The target is a TetR family transcriptional regulator from Bacillales: MPKIVDHEKQKQLVAEAAWRIIRRDGLERVSVRYVAEEAGLSPGSLRHYFNSQSELLEYSMSLVSDRVKNRALQHADDSLLTGITSLTEELLPLDDERRAEMEVWFAFTAKAMSDQILKPLSQQVYREMRGMFTIMIKSLIEYEIAKPDIDPELEAKRLHAMVDGLAIHGISQPEDFTSEQMRAIVLHHLQSLLKDGINIE

The starting binder is a nanobody (VHH), numbered sequentially along its chain: QLQLVESGGGLVQAGGSLRLSCTASGSTNYMGWFRQGPGKEREFVAVIDVETGKTYYVDSVKGRFTISRDNAKNTLYLQMNSLKSEDTAVYYCAASEFIYSPWPYWGKGTRVTVSS

Predicted structure:
């Protein structure tokens, strides 16, 4: 029988184990059994935290959200243009870690279309990302960096859709959408929103 | 306009502890501590989601630093244990409605020096 355990520390051990499995073997290998084995716990111990594959997928998506937020905090002191570029790139499969994150996000988003347990988090993730892109576009307008005739709501939706599409293509078509090309597409798009003479790089 | 005032900095020996405080004139969705070491760019240290209490830490301070908040006093704390020379920095309190940068509200900072 385990002693009184710091549940936050145990959740962290489970999270790290799940993340190692995702990076090493892919999301489809994430199960209560495999996560328990990786964490050095019995499956019964793990079920104190998760009762279903949907709950484990939801938890995996929350890990991704936490990792992205931690990296976003590294950009809190960036200039506006540097910050917009850096934050947009955090949402693309530009290295192995971000690729694993985008694979989880894609699987989660697809499953949430038909899974009521996942739908609330899926809607929250969507709203948070739209909010970020909306603030980016409105900031470019407020600082008089953006072209005078852009529609902020439309451009926020367009940027959001483009980043999601790049993520999907980057994970599913990596030979066609290399890291260099995804960065170039982001910069090309952002540059097209700016007044003449203002360069994003 | 939100005002943030840090206190509690000072000189401490390596291995020691220090507690920073930040008094805020109001509240936002996120509050946190950032630091700037000698010759370095400012970096995130710890952030708290004010509504949910969820916390975020840079890896180098996990297990050593604890962020907390007293909602009644609008006061943010950073408990720093097992201090290392690399923790020497000016520590800034900061606040934002959104976790994604840039953050609009910053204190003037409080200096922490960790001696060997």
């Amino acid at each position: 029988m385990p002693k009184i355990v710091d549940h936050e520390k145990q959740k962290q051990l489970v999270a790290e184990a799940a993340w190692r499995i995702i990076r090493r073997d892919g999301l489809e290998r994430v199960s209560v059994r495999y996560v328990a084995e990786e964490a050095g716990l019995s499956p019964g111990s793990l079920r104190h935290y998760f009762n279903s594959q949907s709950e484990l997928l939801e938890y995996s998506m929350s890990l991704v959200s936490d990792r992205v937020k931690n990296r976003a905090l590294q950009h809190a002191d960036d200039s506006l243009l540097t910050g917009i570029t850096s934050l947009t790139e955090e949402l693309l499969p530009l290295d192995d870690e971000r690729r694993a994150e985008m694979e989880v996000w894609f699987a989660f988003t697809a499953k949430a279309m038909s899974d009521q347990i996942l739908k609330p988090l899926s809607q929250q993730v969507y709203r948070e990302m739209r909010g970020m892109f909306t603030i980016m576009i409105k900031s470019l307008i407020e600082y008089e960096i953006a072209k005078p005739d852009i529609d902020p709501e439309l451009e926020a939706k367009r940027l959001h859709a483009m980043v999601d599409g790049l993520a999907i293509h980057g994970i599913s078509q990596p030979e066609d959408f290399t890291s260099e090309q995804m960065r170039a597409i982001v910069l090309h798009h952002l540059q097209s929103l700016l007044k003449d003479g203002i360069n994003i790089e | 306009q939100l005002q943030l005032v840090e206190s509690g900095g000072g000189l401490v020996q390596a291995g020691g502890s220090l507690r920073l405080s930040c008094t805020a004139s109001g509240s936002t969705n996120y509050m946190g501590w950032f630091r700037q070491g000698p010759g370095k760019e400012r970096e995130f240290v710890a952030v708290i989601d004010v509504e949910t209490g969820k916390t975020y830490y840079v890896d180098s301070v996990k297990g050593r630093f604890t962020i907390s908040r007293d909602n009644a006093k609008n006061t943010l704390y950073l408990q720093m244990n097992s201090l290392k020379s690399e923790d020497t920095a000016v520590y800034y309190c900061a606040a934002s409605e959104f976790i994604y940068s840039p953050w609009p509200y910053w204190g003037k900072g409080t200096r922490v020096t960790v001696s060997s």

The site comprises helical target residues within D66–A76, L80–L87 and E128–I135, plus the D77–S79 loop. At the start, binder R42 and K54 form salt bridges with target D77 and D66, respectively, and several hydrophobic side chains gather around target L73. All structures and binding effects here are computed rather than measured. Each binder mutant is compared with the parent sequence, meaning the best design so far, and only improvements carry forward.

Is I99E likely to harm binding?

Result: Yes, likely severely. I99 rests against target K69 and L73, whereas the mutant cannot be placed reliably. A charged carboxylate probably suits this nonpolar contact poorly, despite the nearby lysine.

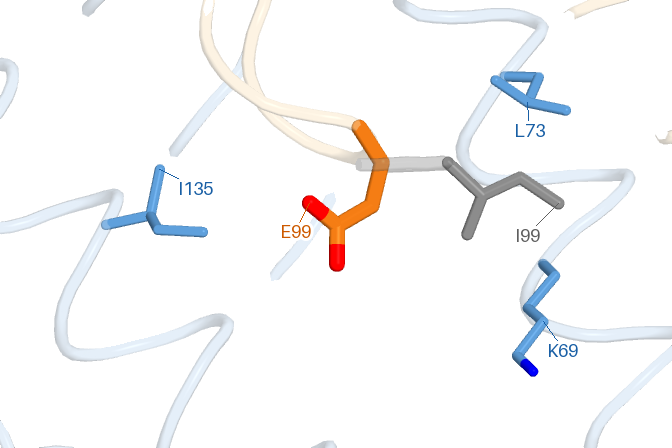
I99E near target K69, L73 and I135, with the old side chain gray, the new one orange and target residues blue. Only one of the repeated predictions is pictured each time, with dashes for its possible hydrogen bonds; the description keeps to bonds found in a majority of the models.

Is binding enhanced by Y100M?

Result: Yes, it is predicted to improve, and Y100M joins the parent sequence. Methionine keeps tyrosine's contacts with target A72 and M132 and exchanges K69 and M129 for V68, L87 and L91. Its flexible, unbranched chain may fit between these hydrophobic residues better than a ring.

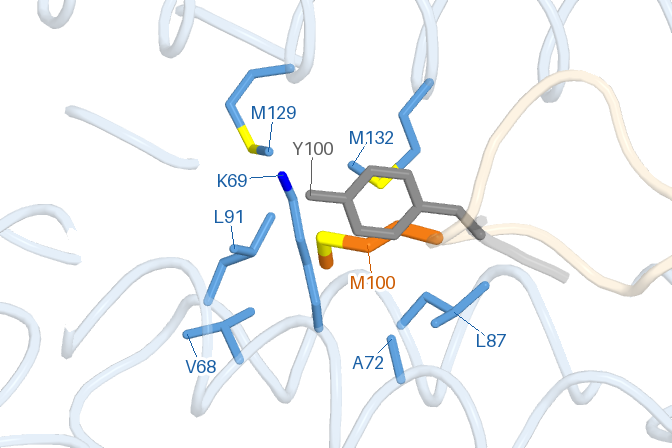
Y100M among target V68, A72, L87, L91 and M132.

How is binding affected by M100F?

Result: Negatively, in the prediction. Phenylalanine gives up target L87 and L91 for K69 and M129, much like tyrosine. This suggests that the ring itself is a drawback, even without a hydroxyl.

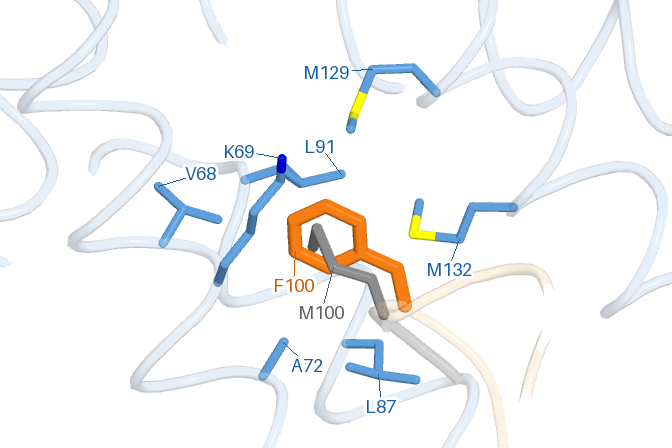
M100F with target K69, L87, L91 and M129.

Is P102V likely to harm binding?

Result: Yes, a large loss is predicted. Proline touches target L80 and G83, while valine meets L80 and I135. The binder shifts, gaining some contacts but losing others, including its R42 salt bridge to target D77, which may contribute to the loss.

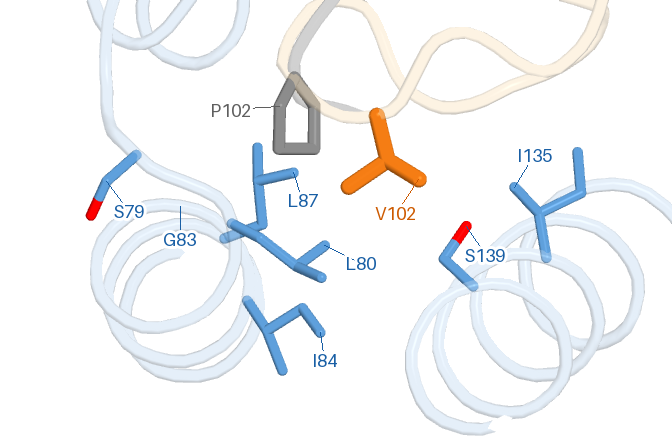
P102V beside target L80, G83 and I135.

Does W103Y enhance binding?

Result: No, predicted binding is greatly diminished. Tyrosine still touches target L73 and A76, but the backbone-to-backbone hydrogen bond with A76 disappears. The larger tryptophan ring may hold the main chain in position for that bond.

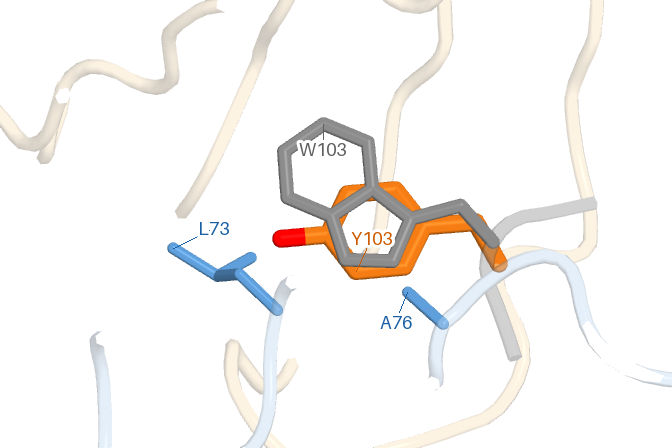
W103Y with target L73 and A76.

How does Y56L affect binding?

Result: Very negatively, as modelled. Tyrosine lies against target K69 and L73, and with leucine no dependable binding arrangement emerges. Hydrophobicity alone seems insufficient without the ring's reach and flat face.

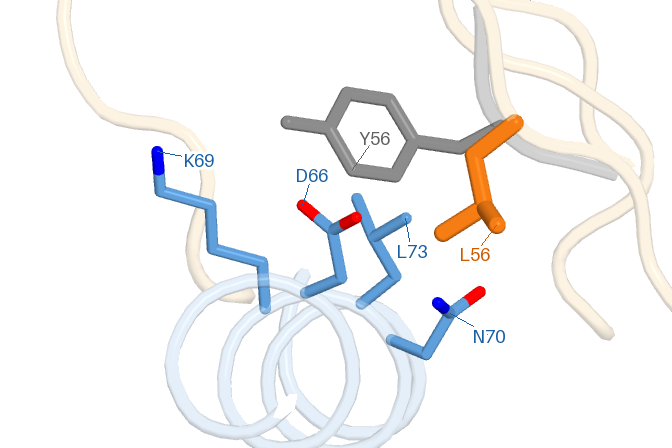
Y56L overlaid on the parent's pose, near target D66, K69, N70 and L73.

Is F98N likely to be harmful?

Result: No, likely beneficial, and F98N is carried forward. Phenylalanine contacts target G131 and I135, while asparagine contacts M132 and I135. A smaller, polar residue may sit more comfortably against this helix, though the contacts do not clearly explain the gain.

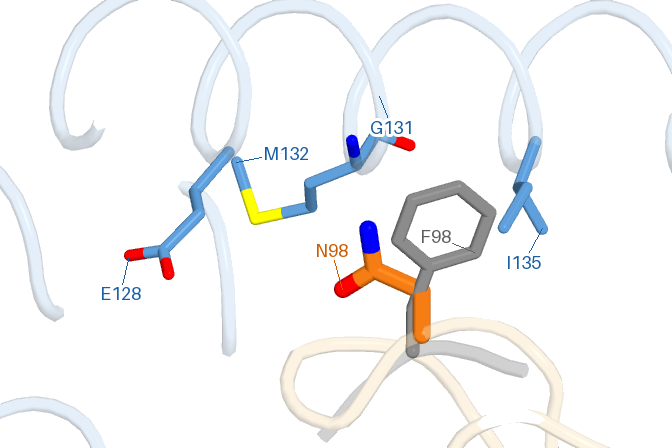
F98N near target G131, M132 and I135.

Is binding enhanced by the reversion M100Y?

Result: No, it is predicted to weaken. Tyrosine lacks methionine's contacts with target V68 and L91, and binder P102 loses target L80. The preference for methionine thus holds with N98 present.

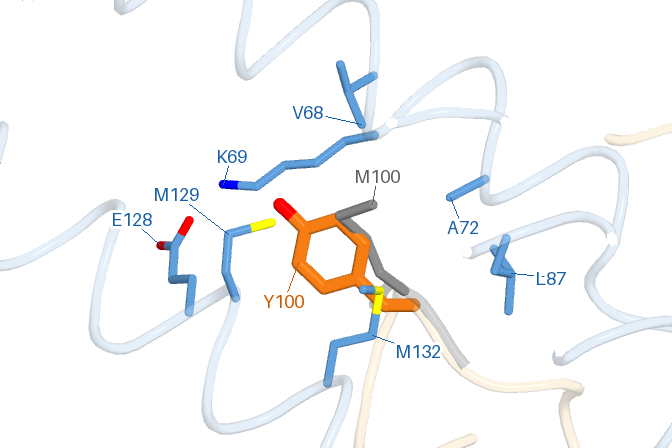
M100Y among target V68, K69, A72 and M132.

What does P102G do to binding?

Result: It is expected to weaken it. Proline sits against target L80, G83 and L87, while glycine makes no lasting contact. Binder S101 gains target I135, but binder W103 loses its hydrogen bond to target A76, and binder W106 leaves target D77. Added flexibility may unsettle the binding loop.

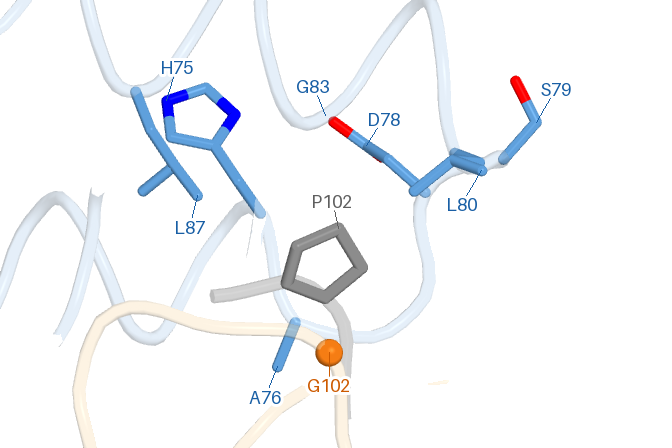
P102G near target A76, L80, G83 and L87.

Is P102A likely to harm binding?

Result: No, likely neutral, so the parent sequence stays. Alanine replaces proline's packing with glancing contacts to target H75, A76, D78 and L87. Its advantage over glycine may come from a less flexible backbone.

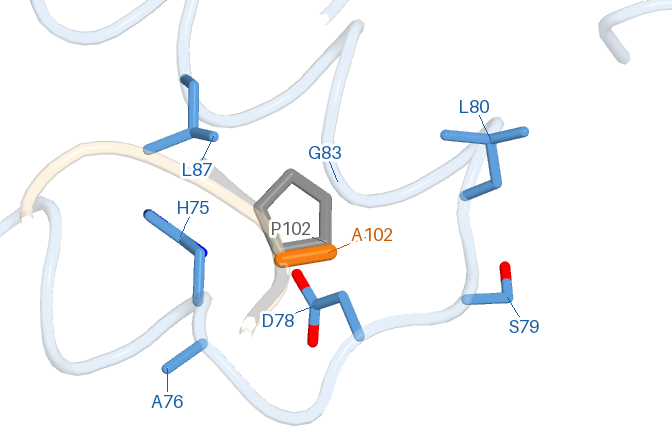
P102A with target H75, A76, D78 and L87.

Does I99V enhance binding?

Result: No, computed binding is diminished. Valine retains target L73 but loses K69, although binder Y56 picks up target D66. Isoleucine's extra carbon apparently helps it span K69 and L73.

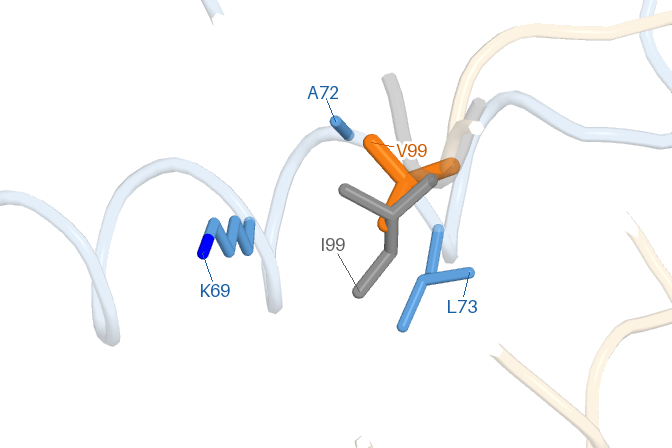
I99V beside target K69, A72 and L73.

How is binding affected by I99P?

Result: Very negatively, according to the prediction. Packing against target K69 and L73 gives way to a light brush with A72 and L73, and binder P102 loses target G83. Proline probably lacks the reach and may also distort the loop.

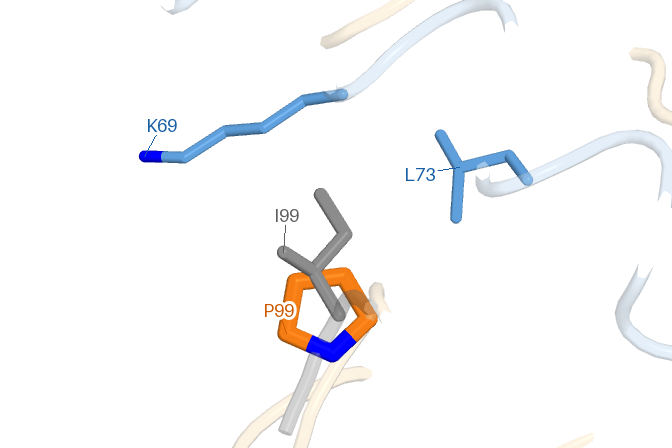
I99P with target K69 and L73.

Is P102V likely to be harmful with N98 in the parent sequence?

Result: No, here it is likely beneficial, and it is kept. Valine retains proline's contacts with target L80 and G83, though not L87, so contacts alone do not explain the gain. Only F98N separates this mutant from the earlier P102V, suggesting that the smaller residue at 98 lets the loop accommodate valine.

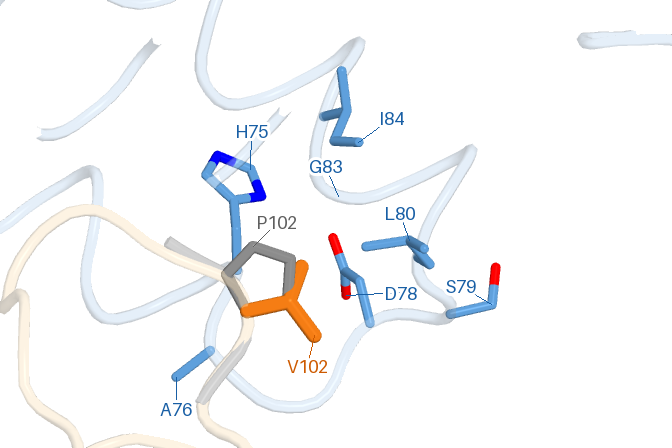
P102V near target L80, G83 and I84.

Is binding enhanced by N98G?

Result: No, it is predicted to be essentially unaltered, and N98 stays. In this parent sequence, asparagine only grazes target E128, G131, M132 and I135, and glycine grazes I135. The benefit of F98N may therefore have come mostly from removing the ring.

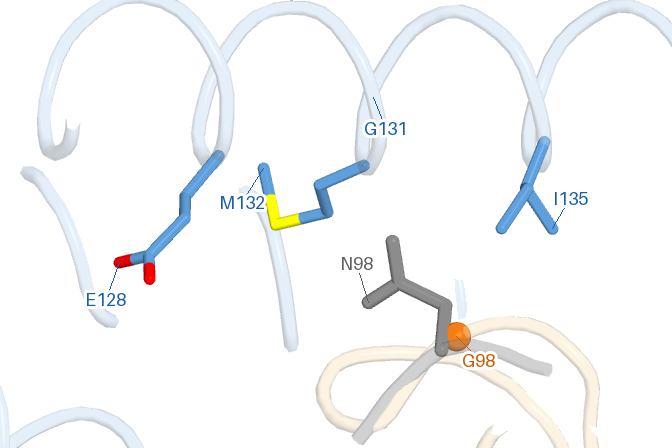
N98G with target E128, G131, M132 and I135.

How does M100D affect binding?

Result: A steep decline is predicted. Methionine now contacts target K69, A72, E128, M129 and M132, whereas the mutant has no reliable placement. Burying a negative charge in a largely nonpolar pocket, close to target E128, is probably costly.

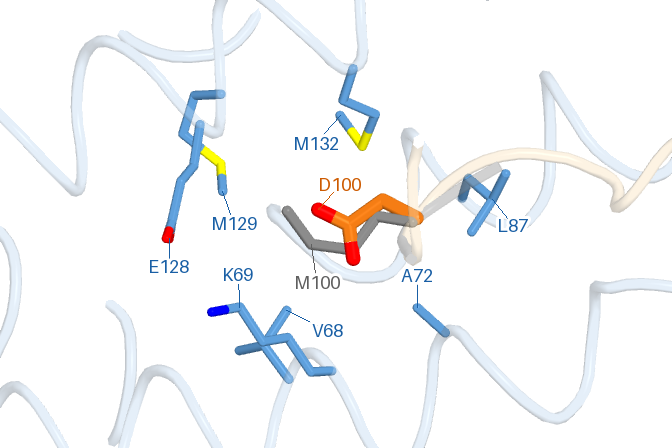
M100D overlaid on the parent's pose, among target A72, E128, M129 and M132.

Is Y56V likely to harm binding?

Result: Yes, likely by a large margin. Tyrosine leans on target K69, while valine merely skims N70 and L73. As with leucine, a smaller branched side chain seems unable to replace the ring.

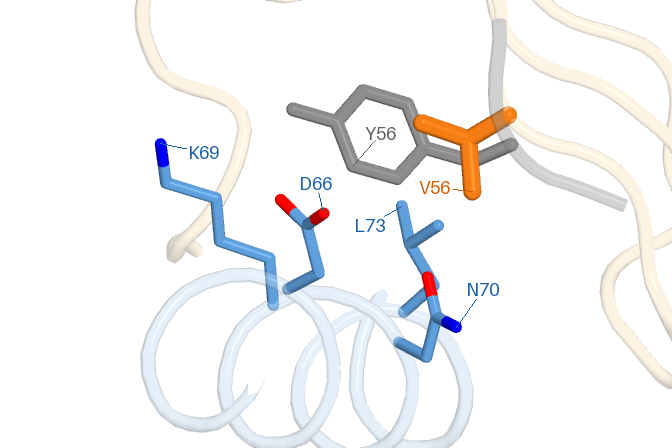
Y56V near target K69, N70 and L73.

Does M100S enhance binding?

Result: No, modelled binding falls sharply. Serine exchanges methionine's pocket contacts for target I135 alone. The binder shifts, gaining contacts with target D66 and Q74 but losing the D77 salt bridge, the A76 hydrogen bond and packing at G83. Serine is probably too small and polar to anchor the loop.

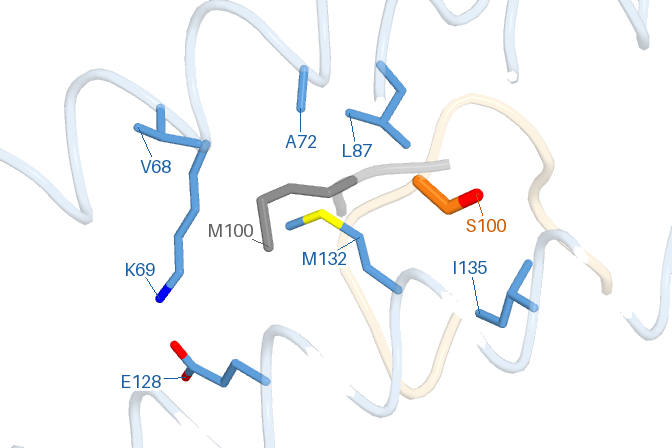
M100S with target A72, M132 and I135.

How is binding affected by M100V?

Result: Very negatively, as computed. Valine touches target A72, L87 and M132 but misses methionine's contacts with K69, E128 and M129. Although nonpolar, it appears too short to fill the pocket.

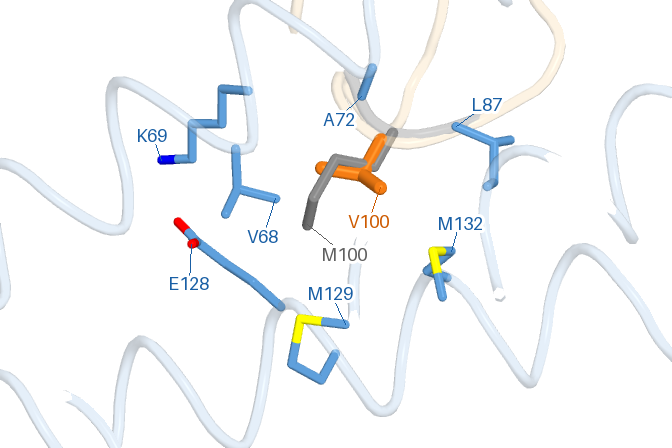
M100V among target K69, A72, L87 and M132.

The best design overall is F98N+Y100M+P102V, predicted to bind far better than the start, with a confidently modelled interface: QLQLVESGGGLVQAGGSLRLSCTASGSTNYMGWFRQGPGKEREFVAVIDVETGKTYYVDSVKGRFTISRDNAKNTLYLQMNSLKSEDTAVYYCAASENIMSVWPYWGKGTRVTVSS

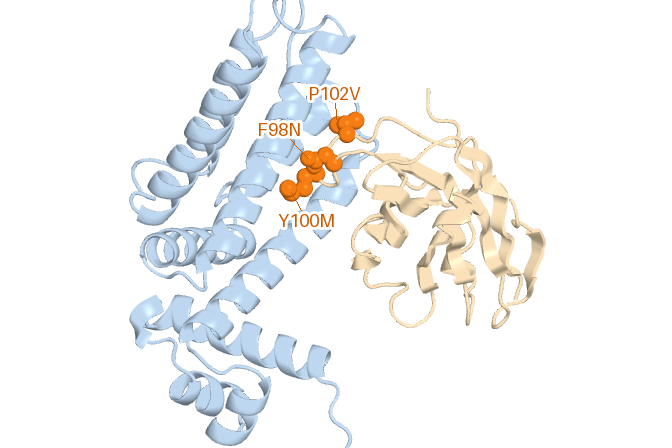
The final complex, with the target pale blue, the binder pale orange and side chains that differ from the start as orange spheres.

What does this target want from a binder?

The predictions favor closely fitted hydrophobic contacts at binder positions 56, 99, 100 and 103. Position 100 does best with long, flexible methionine, reaching between the target helices bearing A72 and M132. Rings fare worse there, and short or charged residues far worse. Isoleucine at 99 spans target K69 and L73, where valine, proline and glutamate are best avoided. Tyrosine at 56 is preferred to leucine or valine, and tryptophan at 103 keeps the backbone hydrogen bond to target A76 that tyrosine loses. The salt bridges from binder R42 and K54 remain in the final design, though no mutant tests them directly.

The predictions also favor a small residue over phenylalanine at binder position 98, and disfavor glycine at 102. Valine is preferred at 102 alongside N98 but is strongly disfavored alongside F98, so these two positions are best chosen together.